The target was the thioredoxin domain of human thioredoxin domain-containing protein 11.

Target sequence: IPAKPPVSFFSLRSPVLDLFQGQLDYAEYVRRDSEVVLLFFYAPWCGQSIAARAEIEQAASRLSDQVLFVAINCWWNQGKCRKQKHFFYFPVIYLYHRSFGPIEYKGPMSAVYIEKFVRRVMK

Starting minibinder sequence: GLTIEEHKARVRELKRVKRRAQRRLAEHRRQARGRGQEPSEEIVVQYEKLIAWLQRLIERHKRSVVALKAAAQ

In silico complex, binder last:
Amino acid sequence: IPAKPPVSFFSLRSPVLDLFQGQLDYAEYVRRDSEVVLLFFYAPWCGQSIAARAEIEQAASRLSDQVLFVAINCWWNQGKCRKQKHFFYFPVIYLYHRSFGPIEYKGPMSAVYIEKFVRRVMK
Amino acid sequence: GLTIEEHKARVRELKRVKRRAQRRLAEHRRQARGRGQEPSEEIVVQYEKLIAWLQRLIERHKRSVVALKAAAQ
Repeated sequence: IPAKPPVSFFSLRSPVLDLFQGQLDYAEYVRRDSEVVLLFFYAPWCGQSIAARAEIEQAASRLSDQVLFVAINCWWNQGKCRKQKHFFYFPVIYLYHRSFGPIEYKGPMSAVYIEKFVRRVMK
Repeated sequence: GLTIEEHKARVRELKRVKRRAQRRLAEHRRQARGRGQEPSEEIVVQYEKLIAWLQRLIERHKRSVVALKAAAQ
């Protein structure tokens, strides 16, 4: 059965830039020139990614004036993310700061903890 | 920090990326029209958000150029 084309994972009204076609090149262009970016790599079927969705949207709304939240579908077979990344689990969350590179977030999947982590990295 | 010329180079590259995104969105709209359909809202919003953010980055670099030129006076 042919795979269905991917659809948006995050609310269209949220500030999250949802690259649901796996456009890793756009993510890299935006990340390179942004001071602080949160990258959220997801698979749309993944229960842990789905559980994180509301928390990421909430954190993005509270931080959108300071931090770009980029979500990337890394499971769609035709997407660059799927072809170039080989994640063994989802979701994978990196906070990228221009000055010192990426830090993986491994804390609780909660908007409050994510916001605290981001603000601590921003100093 | 970046030099004036480095900021200008980043603006040129970001403008190229923005124009490519704009063309992809226009192509999506043309394809939908060719099928007698409305464009996918999800795809339109995705590209609009991307284009808006690219424009913000361009503007930040341009402001940095202005600030660096003022500091050199």

All structures and effects on binding described here were computational predictions, not measurements.

The first step introduced p.Gln46Leu into helix 2 of the binder, where Gln46 lay against target Leu19 and Phe20 and hydrogen-bonded to Gln23 and the backbone of Asp18. Predicted affinity fell, and the starting design remained the current lead. Leu46 still touched target Leu19 and Phe20 but made neither hydrogen bond, and binder Lys49 lost its bond to the backbone of target Val16. The branched side chain apparently offered too little packing to make up for the polar contacts it removed.

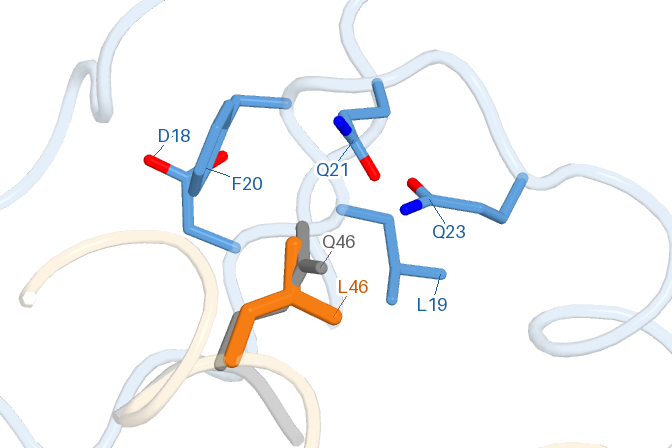
Close-up of p.Gln46Leu with target Asp18, Leu19, Phe20 and Gln23, showing the old side chain in gray, the new one in orange and target residues in blue. The close-ups each come from a single predicted structure, whose polar contacts are dashed; the text counts only contacts that most of the models share.

Next, p.Glu42Asp shortened an acidic helix 2 residue that rested on target Ser8, Leu12 and Phe20. The calculation favored this variant, which became the current lead. Asp42 kept the contacts with target Ser8 and Phe20, exchanged Leu12 for Val7, and gained a hydrogen bond to the Ser8 backbone. Having one methylene fewer probably placed the carboxylate at a better distance to accept that bond.

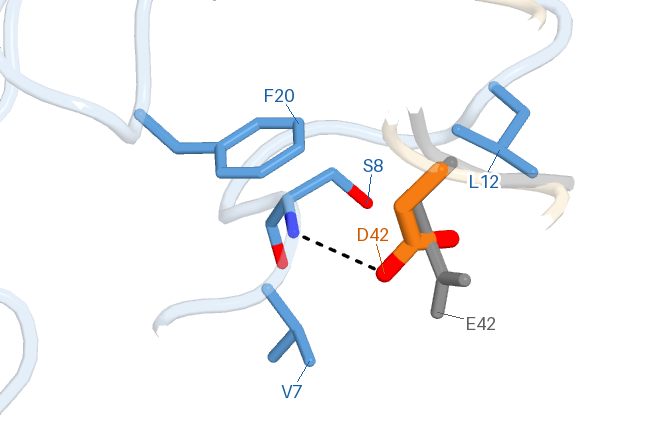
The p.Glu42Asp substitution beside target Val7, Ser8, Leu12 and Phe20.

At the same position, p.Asp42Leu replaced the aspartate that touched target Val7, Ser8 and Phe20 with a nonpolar residue of similar shape. The variant ranked far lower, so Asp42 was retained. Leu42 lay against target Val7, Leu12 and Phe20 but could not bond to the Ser8 backbone, and binder residues 46, 47 and 49 each lost a contact. Together with the previous step, this suggested that a well-placed hydrogen-bond acceptor mattered more here than hydrophobic surface.

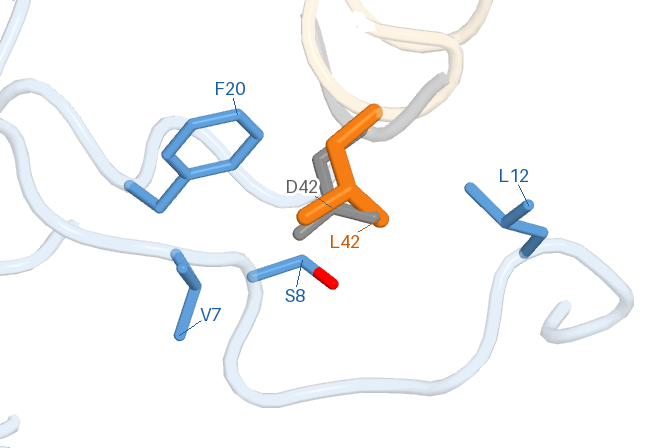
The p.Asp42Leu substitution with target Val7, Ser8, Leu12 and Phe20.

Further along helix 2, p.Leu50Met altered a residue seated against target Leu17 and Tyr26. It was expected to reduce affinity and was not kept. Met50 still reached target Tyr26 but shifted from Leu17 to Leu19, while binder Gln46 lost its own contact with that leucine and binder Lys49 lost its bond to target Val16. The longer, more flexible methionine may have fitted this hydrophobic patch less snugly and disturbed its neighbors.

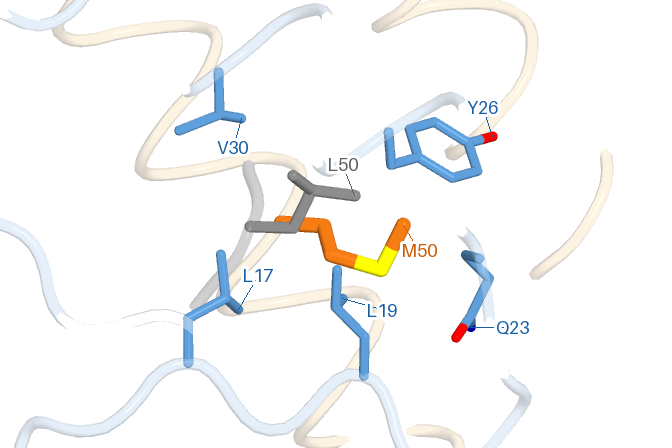
The p.Leu50Met substitution among target Leu17, Leu19, Tyr26 and Val30.

In helix 1, p.Arg20Tyr replaced an arginine that formed a salt bridge with target Asp25. Predicted affinity was essentially unchanged, and the current lead stood. Tyr20 only grazed target Tyr26, while binder Glu13 gained a hydrogen bond to target Tyr29. The salt bridge seemed to contribute little net benefit, as is common for ion pairs that compete with water.

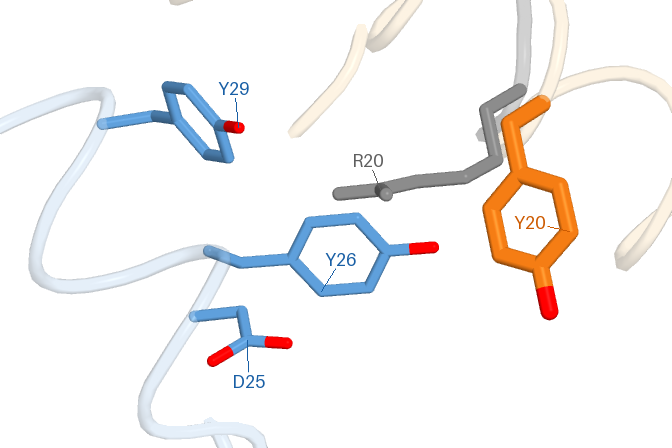
The p.Arg20Tyr substitution near target Asp25, Tyr26 and Tyr29.

The following step, p.Lys62Glu, reversed the charge of a helix 2 residue that had no persistent contact with the target. The two designs ranked about equally, and Lys62 stayed. Glu62 likewise did not engage the target, which was the likely reason for the indifference. Elsewhere, binder Arg24 gained a hydrogen bond to target Tyr26, and binder Arg20 lost its salt bridge.

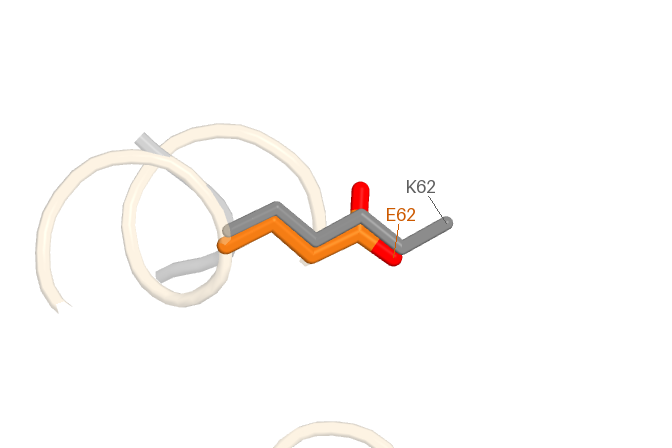
The p.Lys62Glu substitution, with no target residue near enough to be drawn.

With p.Gln46Met, a nonpolar side chain replaced the helix 2 glutamine, which in the current lead touched target Leu19 and Phe20 and hydrogen-bonded to Gln23. This variant came out ahead in the prediction and was carried forward. Met46 lay against all three target residues, making a packing contact with Gln23 in place of the hydrogen bond. Leucine had made no contact with Gln23 and had been disfavored, albeit before Asp42 was introduced. The benefit therefore probably came from the reach and flexibility of an unbranched chain, and not from hydrophobicity alone.

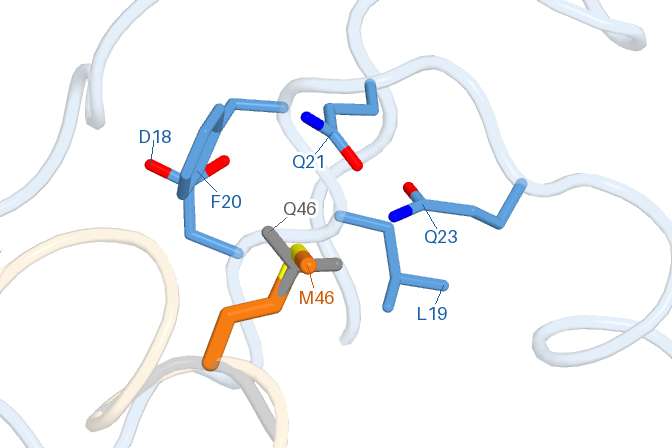
The p.Gln46Met substitution alongside target Leu19, Phe20 and Gln23.

Then p.Arg20Trp placed a large aromatic residue at the helix 1 position paired with target Asp25. The calculation showed no clear preference, and the arginine was retained. Trp20 rested on target Asp25 and Tyr26 without a salt bridge. The added packing apparently did no more than offset the lost charge pair.

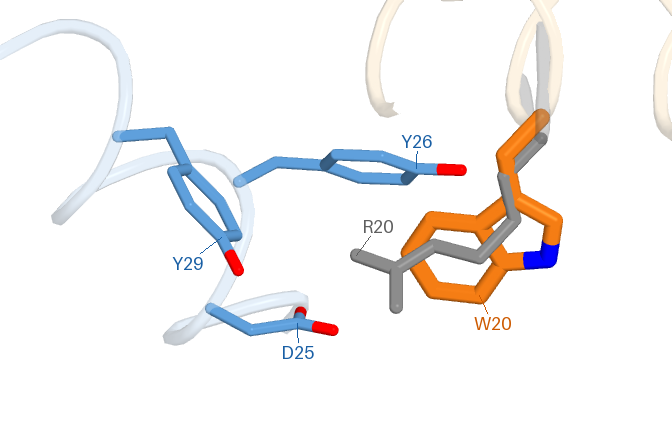
The p.Arg20Trp substitution with target Asp25, Tyr26 and Tyr29.

In helix 2, p.Trp53Phe reduced the size of a ring system that contacted target Val30 and Leu68 and hydrogen-bonded to Ser34. The variant came out behind in the prediction and was set aside. Phe53 kept target Leu68 and picked up Leu17 and Val70, but lost Val30 and Ser34; binder Leu54 also parted from target Val30. The indole likely suited this site because it combined a broad hydrophobic face with an NH donor, which phenylalanine lacks.

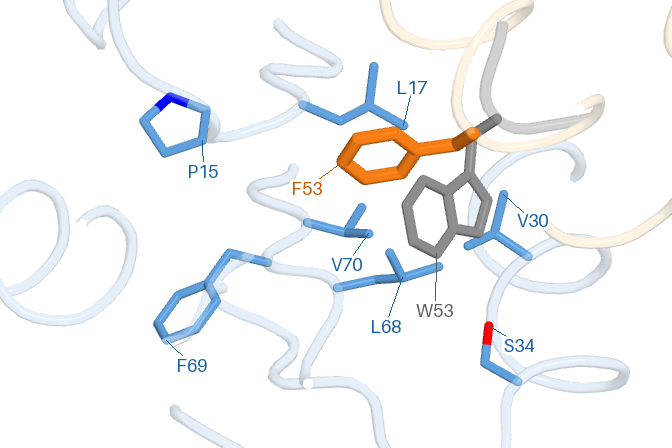
The p.Trp53Phe substitution among target Leu17, Val30, Ser34, Leu68 and Val70.

Another step, p.Arg20Gln, exchanged the helix 1 partner of target Asp25 for a neutral polar residue. Predicted affinity held about level, leaving the current lead in place. Gln20 and binder Arg24 both hydrogen-bonded to target Tyr26, while the salt bridge and the contact between binder Ala21 and that tyrosine disappeared. These gains and losses may have roughly canceled.

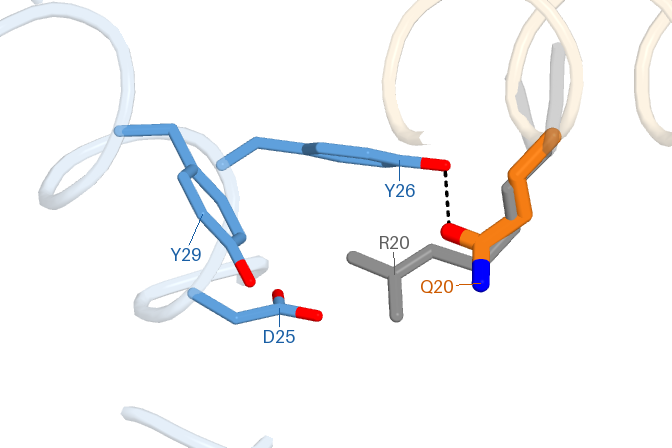
The p.Arg20Gln substitution beside target Asp25, Tyr26 and Tyr29.

The substitution p.Val17Gly removed a helix 1 side chain that lay against target Tyr26 and Tyr29. It was disfavored by the calculation, and Val17 was kept. Gly17 made only marginal contact with the two rings, and binder Arg10 and Asp42 lost packing against target Arg32 and Ser8, respectively. Both the loss of nonpolar cover over the tyrosines and the low helix propensity of glycine could have contributed.

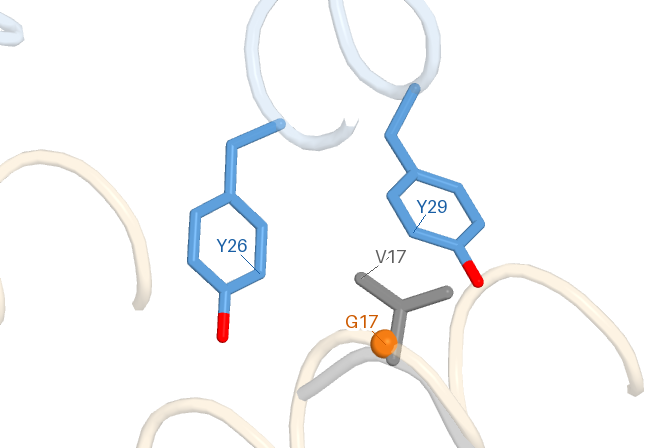
The p.Val17Gly substitution facing target Tyr26 and Tyr29.

Next, p.Tyr47Trp enlarged a helix 2 aromatic residue that only brushed target Tyr26. Predicted affinity fell, so the current lead was unchanged. Trp47 made fuller contact with target Tyr26, but the salt bridges from binder Glu13 and Arg20 to target Arg32 and Asp25 were lost, as was the packing of Glu13 against target Tyr29. Accommodating the larger ring may have shifted helix 1 away from its partners.

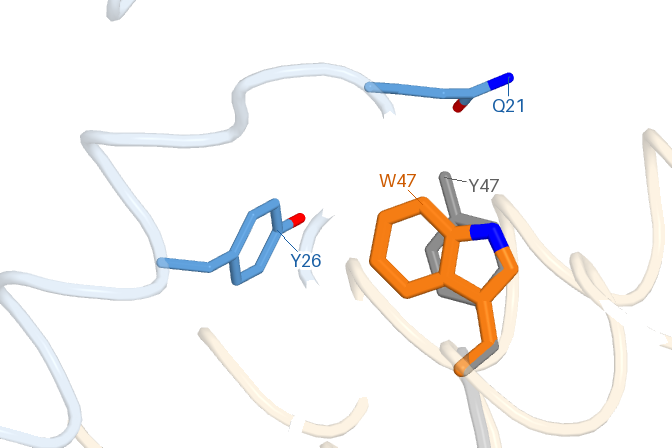
The p.Tyr47Trp substitution with target Gln21 and Tyr26.

In helix 1, p.Arg24Glu reversed the charge of another residue in glancing contact with target Tyr26. This substitution was expected to enhance affinity and joined Asp42 and Met46 in the current lead. Glu24 both lay against target Tyr26 and hydrogen-bonded to it, and binder Arg20 and the backbone of Ala21 also gained bonds to that tyrosine. The carboxylate, a good acceptor for a phenolic hydroxyl, plausibly helped organize a polar network around the ring.

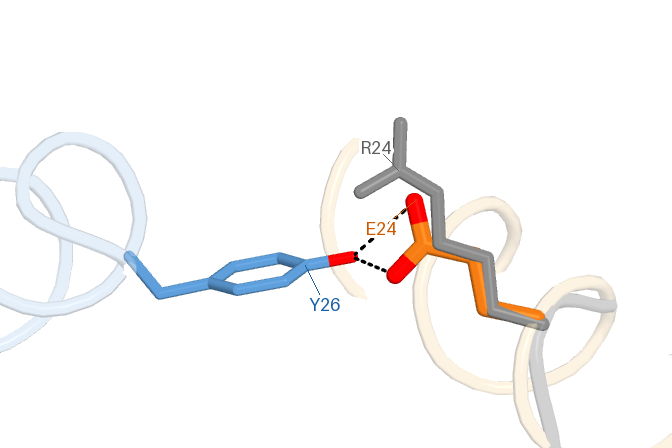
The p.Arg24Glu substitution next to target Tyr26.

On this background, p.Arg20Gln was tested again. Binder Arg20 now touched and hydrogen-bonded to target Tyr26 and paired with Asp25, but also lay near the positive charge of target Lys80. The variant ranked about the same and was not adopted. Gln20 scarcely reached target Tyr26, while binder Arg16 gained a hydrogen bond to target Tyr29. Relief of charge repulsion may have balanced the lost bonds, although the simpler reading of all the position 20 variants was that this side chain mattered little.

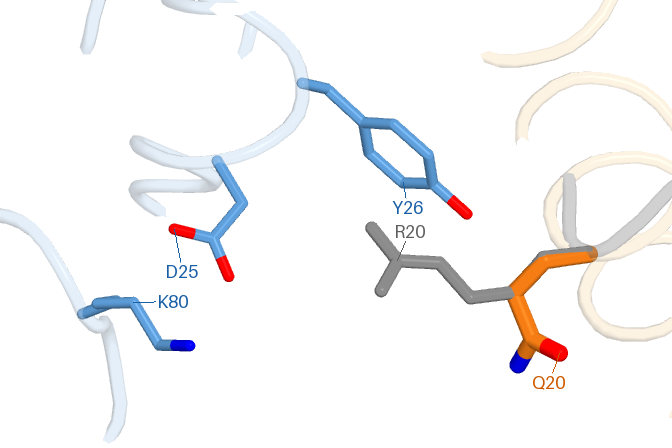
The p.Arg20Gln substitution near target Asp25, Tyr26 and Lys80.

With p.Ala21Lys, a long, charged side chain replaced a helix 1 alanine that sat against target Tyr26 and bonded to it through its backbone. Predicted affinity fell sharply, and Ala21 was retained. Lys21 still touched and hydrogen-bonded to the tyrosine, but the backbone bond was gone, binder Val17 lost contact with the ring, and binder Glu13 lost its salt bridge to target Arg32. A small residue was probably needed here for helix 1 to approach the target closely.

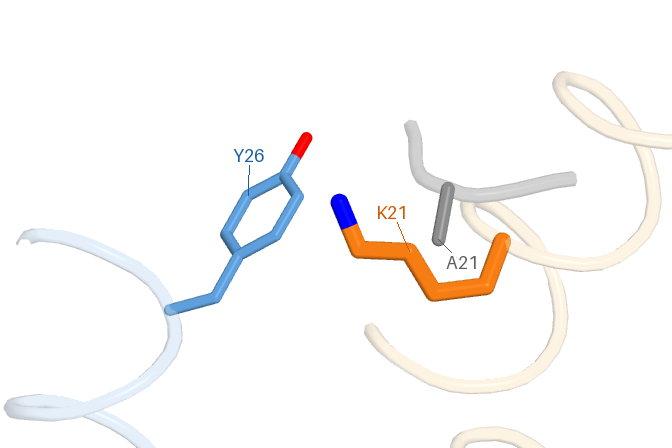
The p.Ala21Lys substitution beside target Tyr26.

The substitution p.Val17Ala trimmed the helix 1 valine that contacted target Tyr26 and Tyr29. It made no appreciable difference to the prediction, and the current lead kept Val17. Ala17 touched only target Tyr29, and binder Trp53 lost its contacts with target Val30 and Ser34; the contacts did not explain why those losses were tolerated. Set against the earlier glycine variant, the result suggested that a methyl group sufficed at position 17 to meet Tyr29 and support the helix.

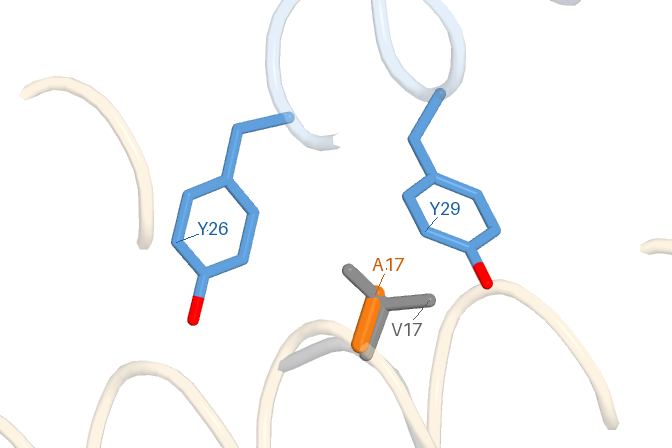
The p.Val17Ala substitution with target Tyr26 and Tyr29.

The best design overall carried p.Arg24Glu/p.Glu42Asp/p.Gln46Met. It ranked far higher than the starting design, and its interface was predicted with confidence.

Final minibinder sequence: GLTIEEHKARVRELKRVKRRAQRELAEHRRQARGRGQEPSEDIVVMYEKLIAWLQRLIERHKRSVVALKAAAQ

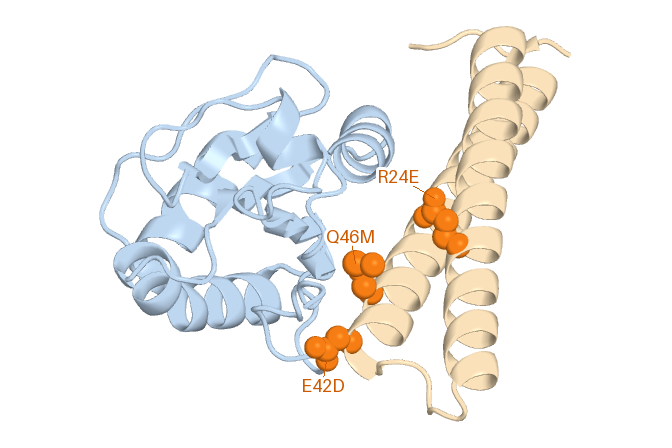
The whole final complex, with the target in pale blue, the binder in pale orange and the side chains that differ from the start as orange spheres.

Taken together, the predictions favored a binder whose helix 2 covered the hydrophobic surface formed by target Leu17, Leu19, Phe20, Val30 and Leu68, with hydrogen bonds alongside. The preferred binder residues were a short acceptor, aspartate, at position 42 for the target Ser8 backbone; an unbranched methionine at 46 across target Leu19, Phe20 and Gln23; leucine at 50 against target Leu17 and Tyr26; and tryptophan at 53 for target Val30, Leu68 and Ser34. Binder Lys49 bonded to the backbone of the target loop from Leu12 to Val16, and binder Arg10, Glu13, Arg60 and His61 made polar contacts with target Arg32, Asp33 and Glu35, although these positions were not varied.

On helix 1, the calculations favored a close fit around target Tyr26 and Tyr29, with valine or alanine at position 17, a small alanine at 21 and an acceptor such as glutamate at 24. Binder positions 20 and 62 tolerated the substitutions tried. The changes most strongly disfavored were leucine at 42 and lysine at 21; the predictions also argued against glycine at 17, leucine at 46, tryptophan at 47, methionine at 50 and phenylalanine at 53.